Interviewer: The target is Immunity protein 26 from Paenibacillaceae: MGISKKNRRKIIRQGKVFYWYVNPDYDDAGKIKVHILSEDKKFIVAYEIGQVSRMGKSPYLVVIGQEFNGYSLQRTGYIRAWTPAWDDFPATPLLVGKIIDWCYSEKQEIVLVDWKGELISGV

The starting antibody Fv is: VH: EVQLVESGGGLVQPDGSLRLSCAVSGYTIDIITEDNWIRQTPGKGLEWVASVLFEANKNYNPSVKGRITISRDGSKNTFYLQMNSLRAEDTAVYYCAKDREPYGPPALYVWGQGTLVTVSS VL: DIQLTQSPSSLSASVGDRVTITCRASKSSSNSYDSVLNWYQQKPGRAPKLLIYAISELQSGVPSRFSGSGSGTHFTLTISSLQPEDFATYYCQQFSEYLWTFGQGTKVEIK

The two are predicted to dock like this:
């Protein structure tokens, strides 16, 4: 069991149990991330809080786990995808629910970015 | 500050088993915390051995597949490398190393000091 | 899978020289958004130390005389003015498809 139960919260969405927690990213200038995982650990994502307030930048999340609707190509690693512009500060159960719902929703186009949030060459 | 300390190395007979530990401090490991094991021999330089990226994603160098298992214990803040059926070519210094968080670029930016495994005939 | 070949395997140079080490990947990893090329320095008896990540980004605490460049399958580490403490072995390394691949190393010796 890799996550302390007293430091995580539970949410039920899409008929599934999810856990979420907020930790600073000590390796990335202390940026604050919300982490969301399903009980079966097939869904795992990370989202930096407060991205929408930054002018000129599209928000994105990191898809770590196997489940993410709308991307059918064989994955070779983590992917990073633009997200809708949510009210993303502070981290709340409402935001977490929106992230989960969007990740499982039918999407017409997925825009992939690199670790800097920049479009991938050949997109 | 993040620190990694390997232990459990030593002398072992061929076909023997050994369990290496990588104790983590300065950071609490969780389901998405990854760990990487790299070994080094005088003739082969640096060779990746195994990684765990999240609880269900473990990857192994084909040269050790089936003989080595990586695992973790979050309650002890420790990663493990279980090595079985050891051979002379497994003699090496074993390092554990930490990659950046998933938002950052993949780079092994923190390394332990290493632990020596010697497989003697 | 990707193989990394460094050139040269070893070199001797004087303090103050410009040193260039190349790393060639057997194929481009352009279809992976986590595929980057890193450079490490290793001195005898010590663990490797990250110098350059993501091709050209200087790791904190690394002197500015170190720089990285390249794209596709060809990458370069440059030391603009070699110092006595730069006597070491240098490795390129790529992450692709959850695999860490290292070059065979380049040993830099001071004349």
């Amino acid at each position: 069991m890799g996550i302390s139960k007293k430091n995580r919260r539970k949410i039920i969405r899409q008929g599934k149990v999810f856990y979420w927690y907020v930790n600073p990213d000590y390796d990335d200038a202390g940026k604050i991330k919300v982490h969301i995982l399903s009980e079966d650990k097939k869904f795992i994502v990370a989202y930096e809080i407060g991205q929408v307030s930054r002018m000129g930048k599209s928000p994105y999340l990191v898809v770590i786990g196997q489940e993410f609707n709308g991307y059918s190509l064989q994955r070779t690693g983590y992917i990073r995808a633009w997200t809708p512009a949510w009210d993303d500060f502070p981290a709340t159960p409402l935001l977490v629910g929106k992230i989960i719902d969007w990740c499982y929703s039918e999407k017409q186009e997925i825009v992939l970015v690199d670790w800097k949030g920049e479009l991938i060459s050949g997109v | 500050e993040v620190q990694l300390v390997e232990s459990g190395g030593g002398l072992v007979q061929p076909d023997g088993s050994l369990r290496l530990s990588c104790a983590v401090s300065g950071y609490t490991i969780d389901i998405i915390t990854e760990d990487n094991w790299i070994r080094q021999t005088p003739g082969k330089g640096l060779e990746w051995v195994a990684s765990v990226l999240f609880e269900a994603n473990k990857n192994y160098n084909p040269s050790v597949k089936g003989r080595i298992t990586i695992s973790r214990d979050g309650s002890k803040n420790t990663f493990y490398l279980q090595m079985n059926s050891l051979r002379a070519e497994d003699t090496a210094v074993y390092y554990c190393a930490k990659d950046r968080e998933p938002y950052g670029p993949p780079a092994l930016y923190v390394w332990g000091q290493g632990t020596l495994v010697t497989v003697s005939s | 899978d990707i193989q990394l070949t460094q050139s040269p395997s070893s070199l001797s140079a004087s303090v103050g020289d410009r040193v260039t080490i190349t790393c060639r990947a057997s194929k481009s990893s352009s279809n992976s958004y986590d595929s980057v090329l890193n450079w490490y320095q290793q001195k005898p008896g010590r663990a490797p130390k990250l110098l350059i990540y993501a091709i050209s980004e200087l790791q904190s605490g690394v002197p500015s005389r170190f720089s990285g460049s390249g794209s596709g399958t060809h990458f370069t580490l440059t030391i603009s003015s070699l110092q006595p403490e730069d006597f070491a072995t240098y490795y390129c390394q790529q992450f692709s498809e959850y695999l860490w691949t290292f070059g065979q190393g380049t040993k830099v010796e001071i004349k």

Where do they meet?

Designer: VH CDR-H3 lies among the target's acidic Asp25 and Asp27, a largely hydrophobic patch around Ala46, Tyr60 and Val62, and Tyr78, Arg80 and Trp115. VL reaches the target's Thr76 loop and Ile120. All structures and binding outcomes here come from computation, not measurement. Numbering is sequential along each chain, and residues without a VH or VL label are the target's.

Interviewer: What does VL p.Phe95Tyr do?

Designer: This CDR-L3 phenylalanine has no stable target contact, and the edit is predicted to be harmless. Tyrosine makes none either, so the starting design remains the incumbent.

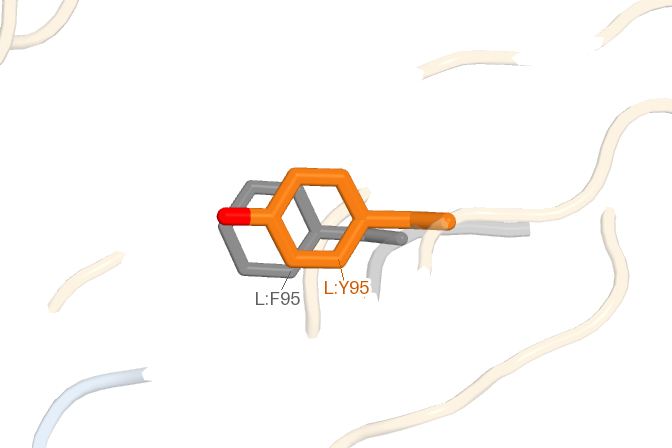
VL p.Phe95Tyr, with no target residue near enough to draw; close-ups show old side chains gray, new ones orange and target residues blue. In every panel, a dashed line is a polar contact in that particular model; the discussion ignores those that don't recur across predictions.

Interviewer: And VH p.Tyr103Arg?

Designer: The CDR-H3 tyrosine packs against Lys33, Ala46, Tyr47, Glu48, Tyr60 and Val62, with hydrogen bonds to the target backbone. The mutant is a poorer predicted binder and is dropped. Its pose is uncertain, but a flexible cation probably replaces a ring badly on this patch.

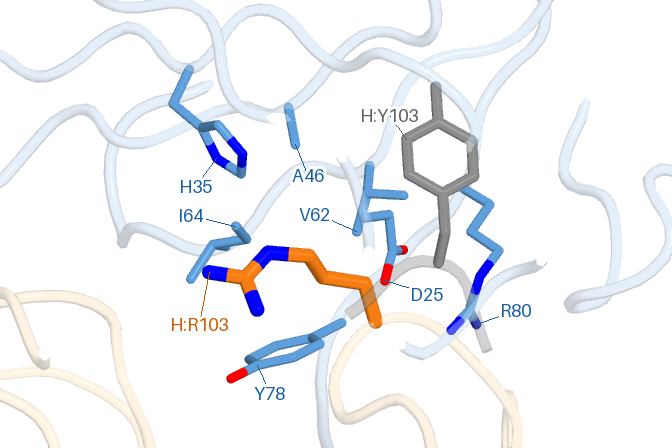
VH p.Tyr103Arg laid onto the earlier pose, near Ala46, Val62 and Arg80.

Interviewer: Next door, VH p.Gly104Lys?

Designer: Glycine offers only a backbone hydrogen bond to Arg80. The edit is expected to enhance affinity, making this the incumbent. Lysine bonds to Asp27's backbone and packs against Asp28 and Trp115, while VH Arg100 gains a salt bridge to Asp27. Positive charge plausibly suits this acidic loop.

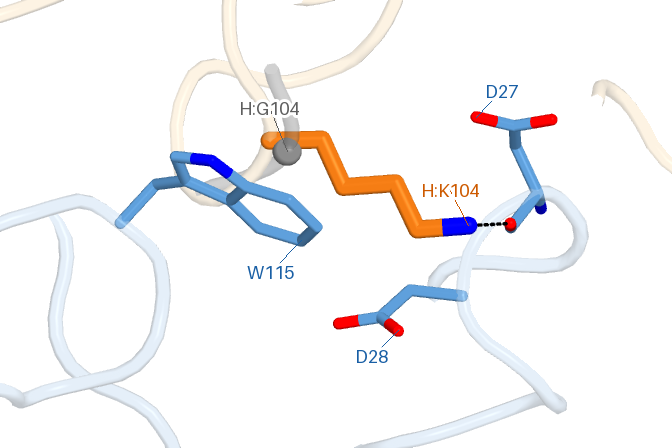
VH p.Gly104Lys with Asp27, Asp28 and Trp115.

Interviewer: What about VH p.Ile32Ala and p.Pro102Leu with VL p.Asp34Tyr?

Designer: The isoleucine packs on His35, Ile44 and Ile64, the proline on Ile64 and Tyr78, and the aspartate pairs with Arg80. This mutant is less likely to bind, by the model, so the incumbent stays. Leucine keeps proline's contacts, but alanine only grazes His35 and tyrosine only Arg75. Lost packing or the lost salt bridge could be responsible.

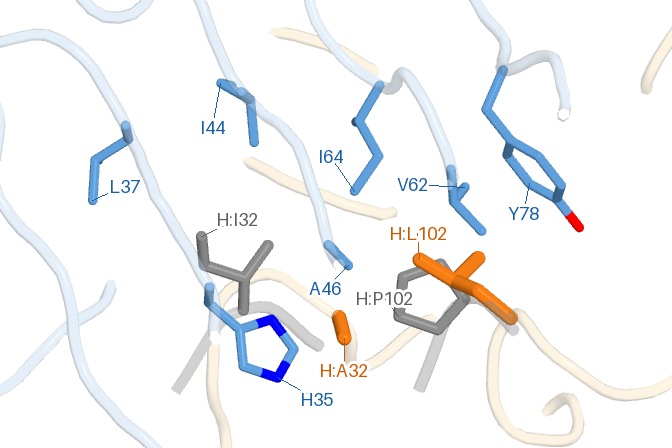
VH p.Pro102Leu and p.Ile32Ala with His35, Ile44, Ile64 and Tyr78.

Interviewer: How about VH p.Asn57Arg, p.Glu101Ser and p.Tyr103Phe?

Designer: The CDR-H2 asparagine has no lasting contact, the glutamate bonds to His35 but crowds the like-charged Asp25, and the tyrosine occupies its patch. The trio is predicted to boost binding and is carried forward. The pose shifts: arginine bonds to Ile64's backbone, serine to Asp25 and, through its backbone, Asp27, while phenylalanine keeps most of the packing. Relieving repulsion may help, though no edit alone can take the credit.

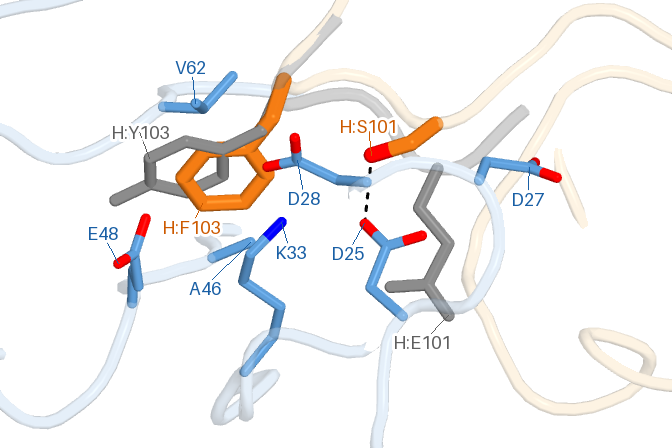
VH p.Tyr103Phe and p.Glu101Ser with Asp25, Asp27, Lys33, Ala46 and Val62.

Interviewer: And VL p.Ser96Asp?

Designer: That CDR-L3 serine just brushes Thr76. The mutant is a better predicted binder and becomes the incumbent. Aspartate also only brushes Thr76, so local contacts don't explain it. The effect may be indirect: VH Asp99 gains a hydrogen bond to Tyr78, and VH Arg100 recovers the Asp27 salt bridge lost in the previous step.

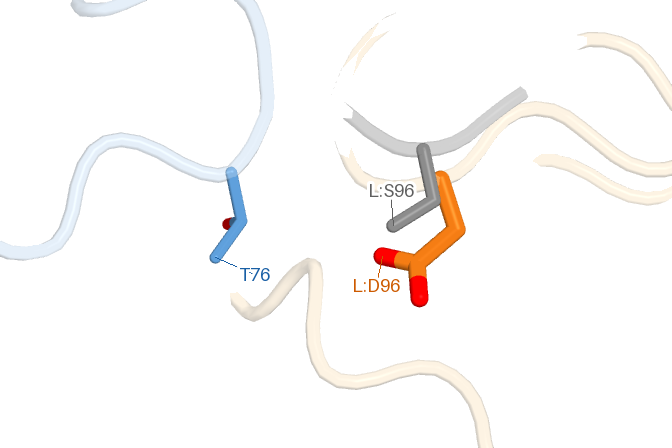
VL p.Ser96Asp beside Thr76.

Interviewer: What of VL p.Ser30Arg, p.Tyr33Asn and p.Phe95His?

Designer: The serine and phenylalanine skim Thr76 and Gly77, respectively. The CDR-L1 tyrosine bonds to Tyr71 and packs on it, Ile79, Leu112 and Ile120. Predicted binding is about unchanged, and the incumbent stands. Asparagine keeps only Ile120 and the other two make no stable contact, suggesting the tyrosine matters less than its contacts imply.

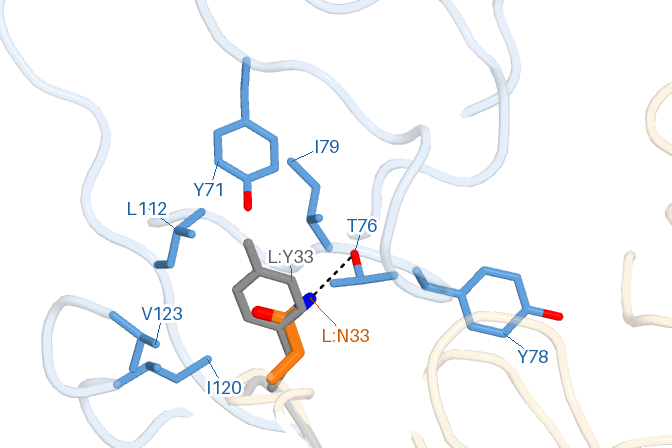
VL p.Tyr33Asn with Tyr71, Ile79, Leu112 and Ile120.

Interviewer: Then VH p.Arg100Thr, p.Ser101Tyr and p.Pro106Asp?

Designer: The arginine pairs with Asp27, the serine bonds to Asp25 and Asp27, and the proline rests on Tyr78. These edits are expected to reduce affinity sharply and are discarded. The pose moves, threonine merely packs on Asp27, and both tyrosine and aspartate contact Tyr78. Losing those polar links to the acidic residues is a likely cause.

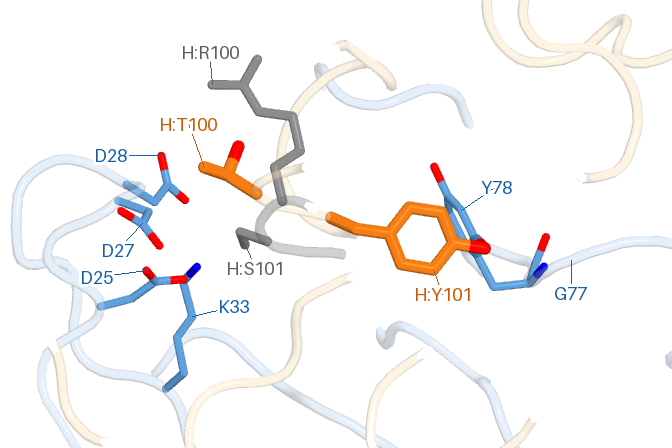
VH p.Ser101Tyr and p.Arg100Thr with Asp25, Asp27 and Tyr78.

Interviewer: What happens with VH p.Phe54Ile?

Designer: This CDR-H2 ring lies against Leu37 and Lys41. The edit is predicted to be harmless, without displacing the incumbent. Isoleucine makes only glancing contact with them and Ile44, so close packing here seems dispensable.

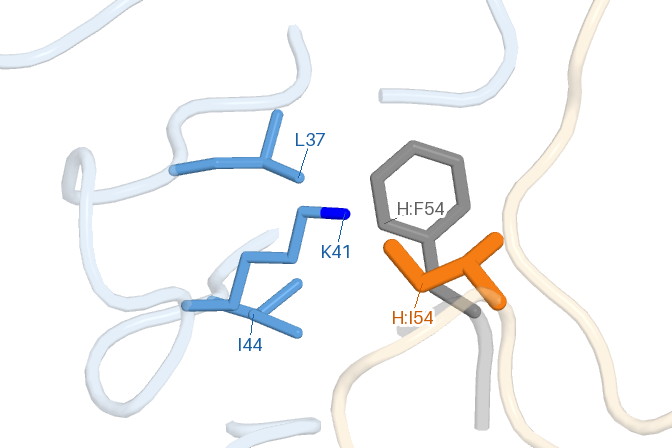
VH p.Phe54Ile with Leu37, Lys41 and Ile44.

Interviewer: And VH p.Ser101Asp?

Designer: Serine, again, bonds to Asp25 and Asp27. The mutant is far less likely to bind, by the model, and is set aside. Aspartate gains a salt bridge to Lys33 and a hydrogen bond to His35, but gives up serine's bonds and puts negative charge beside Asp25. Those costs apparently dominate.

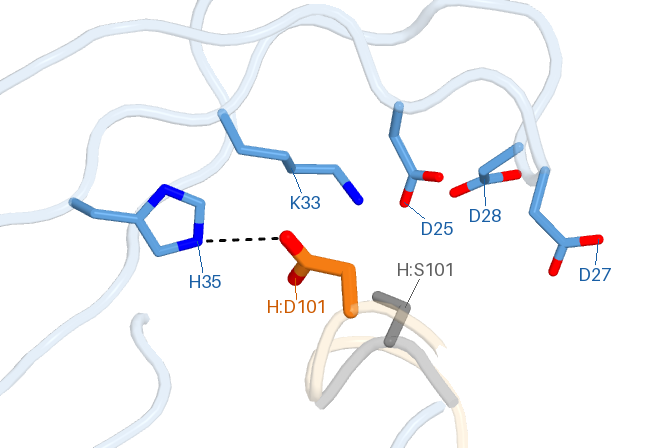
VH p.Ser101Asp with Asp25, Asp27, Lys33 and His35.

Interviewer: How do VH p.Ile31Phe and VL p.Ser30Thr and p.Tyr33His fare?

Designer: The CDR-H1 isoleucine touches Asp25, the serine skims Thr76, and the tyrosine spans Tyr71 to Ile120. Expected affinity hardly moves, so the incumbent remains. Phenylalanine adds Asn23, Lys33 and His35, and threonine's backbone bonds to Thr76. However, histidine keeps only Ile79 and Ile120, and VH Asp30 loses Asn23. Gains and losses may cancel.

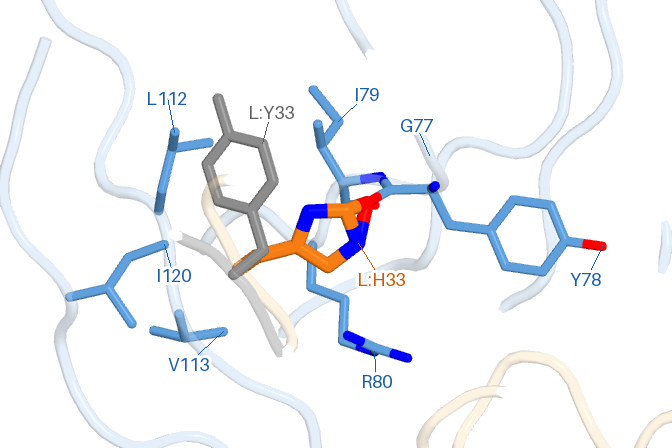
VL p.Tyr33His with Ile79, Leu112 and Ile120.

Interviewer: What about the reversions VH p.Arg57Asn, p.Phe103Tyr and p.Lys104Gly?

Designer: The arginine holds Ile64's backbone, the phenylalanine covers the Val62 patch, and the lysine packs on Asp28. Reverting them is predicted to diminish binding greatly, so they stay. Asparagine loses contact, glycine scarcely reaches Arg80 and Trp115, and tyrosine retains most packing. This fits the earlier benefit of lysine, though the three effects aren't separated.

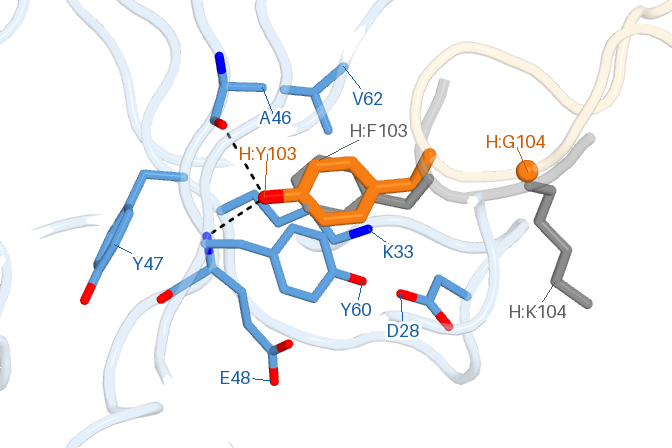
VH p.Phe103Tyr and p.Lys104Gly with Asp28, Lys33, Tyr60 and Val62.

Interviewer: And VH p.Leu53Ile and p.Ser101Ala with VL p.Tyr33Arg?

Designer: The leucine packs on Ile64, the serine bonds to Asp25 and Asp27, and the tyrosine contacts Tyr71 and its hydrophobic neighbors. This is a much poorer predicted binder, and it isn't kept. Isoleucine nearly loses Ile64, alanine touches Tyr78 instead, and arginine retains Leu112 and Ile120. Since alanine is small and neutral, serine's hydroxyl may itself matter, although the other edits could contribute.

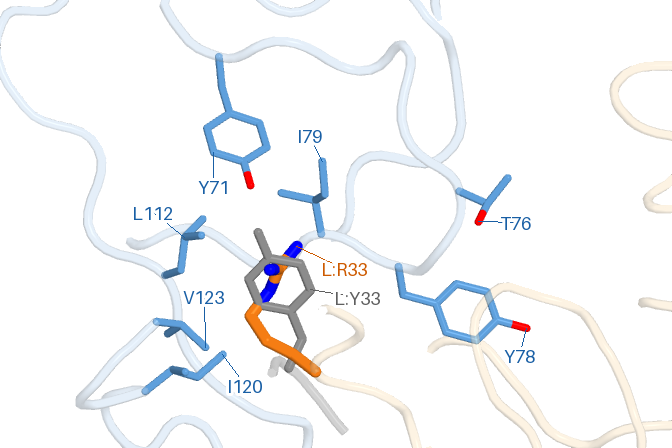
VL p.Tyr33Arg with Tyr71, Ile79, Leu112 and Ile120.

Interviewer: What does VH p.Pro105Thr do?

Designer: The proline sits against Trp115. The model finds this edit neutral, leaving the incumbent in place. Threonine packs there too, so proline's ring seems unnecessary.

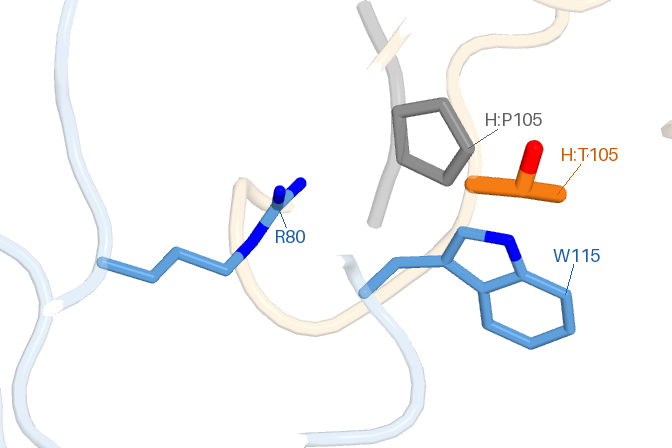
VH p.Pro105Thr with Arg80 and Trp115.

Interviewer: And VH p.Lys104Asp with VL p.Tyr33Phe and p.Asp34Thr?

Designer: The lysine lies on Asp28, the tyrosine bonds to Tyr71, and the aspartate pairs with Arg80. The combination is predicted to be very harmful and is rejected. The new aspartate faces Asp28's like charge, phenylalanine packs on Leu112, Ile120 and Val123, and threonine trades the salt bridge for contact with Gly77 and Ile79. The two charge changes are the likeliest culprits.

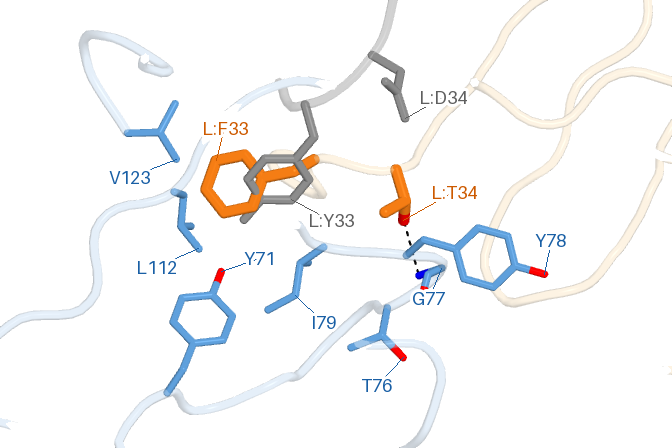
VL p.Tyr33Phe and p.Asp34Thr with Tyr71, Gly77, Ile79 and Leu112.

Interviewer: Which design comes out best overall?

Designer: The one carrying VH p.Asn57Arg, p.Glu101Ser, p.Tyr103Phe and p.Gly104Lys with VL p.Ser96Asp. It is a far better predicted binder than the start, with a confidently modelled interface: VH: EVQLVESGGGLVQPDGSLRLSCAVSGYTIDIITEDNWIRQTPGKGLEWVASVLFEARKNYNPSVKGRITISRDGSKNTFYLQMNSLRAEDTAVYYCAKDRSPFKPPALYVWGQGTLVTVSS VL: DIQLTQSPSSLSASVGDRVTITCRASKSSSNSYDSVLNWYQQKPGRAPKLLIYAISELQSGVPSRFSGSGSGTHFTLTISSLQPEDFATYYCQQFDEYLWTFGQGTKVEIK

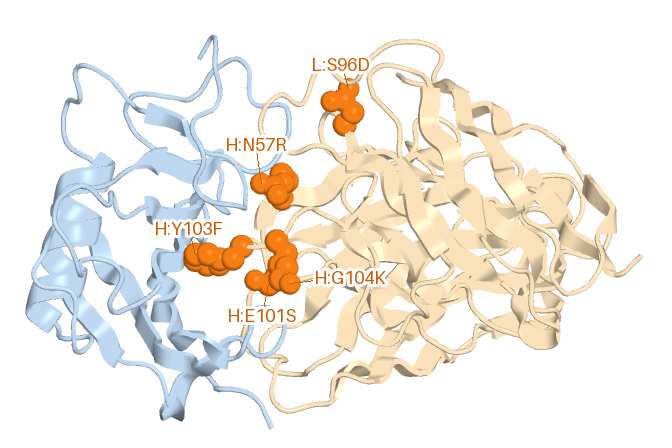
The final complex, target pale blue and binder pale orange, with side chains that differ from the start as orange spheres.

Interviewer: So what does this target want?

Designer: The predictions favor an interface carried by CDR-H3. Against Asp25, Asp27 and Asp28, they favor a small hydrogen-bonding serine at VH 101 and lysine at VH 104, with VH Arg100 retained. An aromatic ring suits VH 103 on the Val62 patch. VL Asp96 helps for unclear reasons, while VH Arg57 and the VL Asp34 bridge to Arg80 have support only from combined edits. VH 54 and 105 and VL 33 and 95 look more tolerant. Avoid arginine at VH 103 and aspartate at VH 101, and probably any added negative charge facing the target's acidic loop.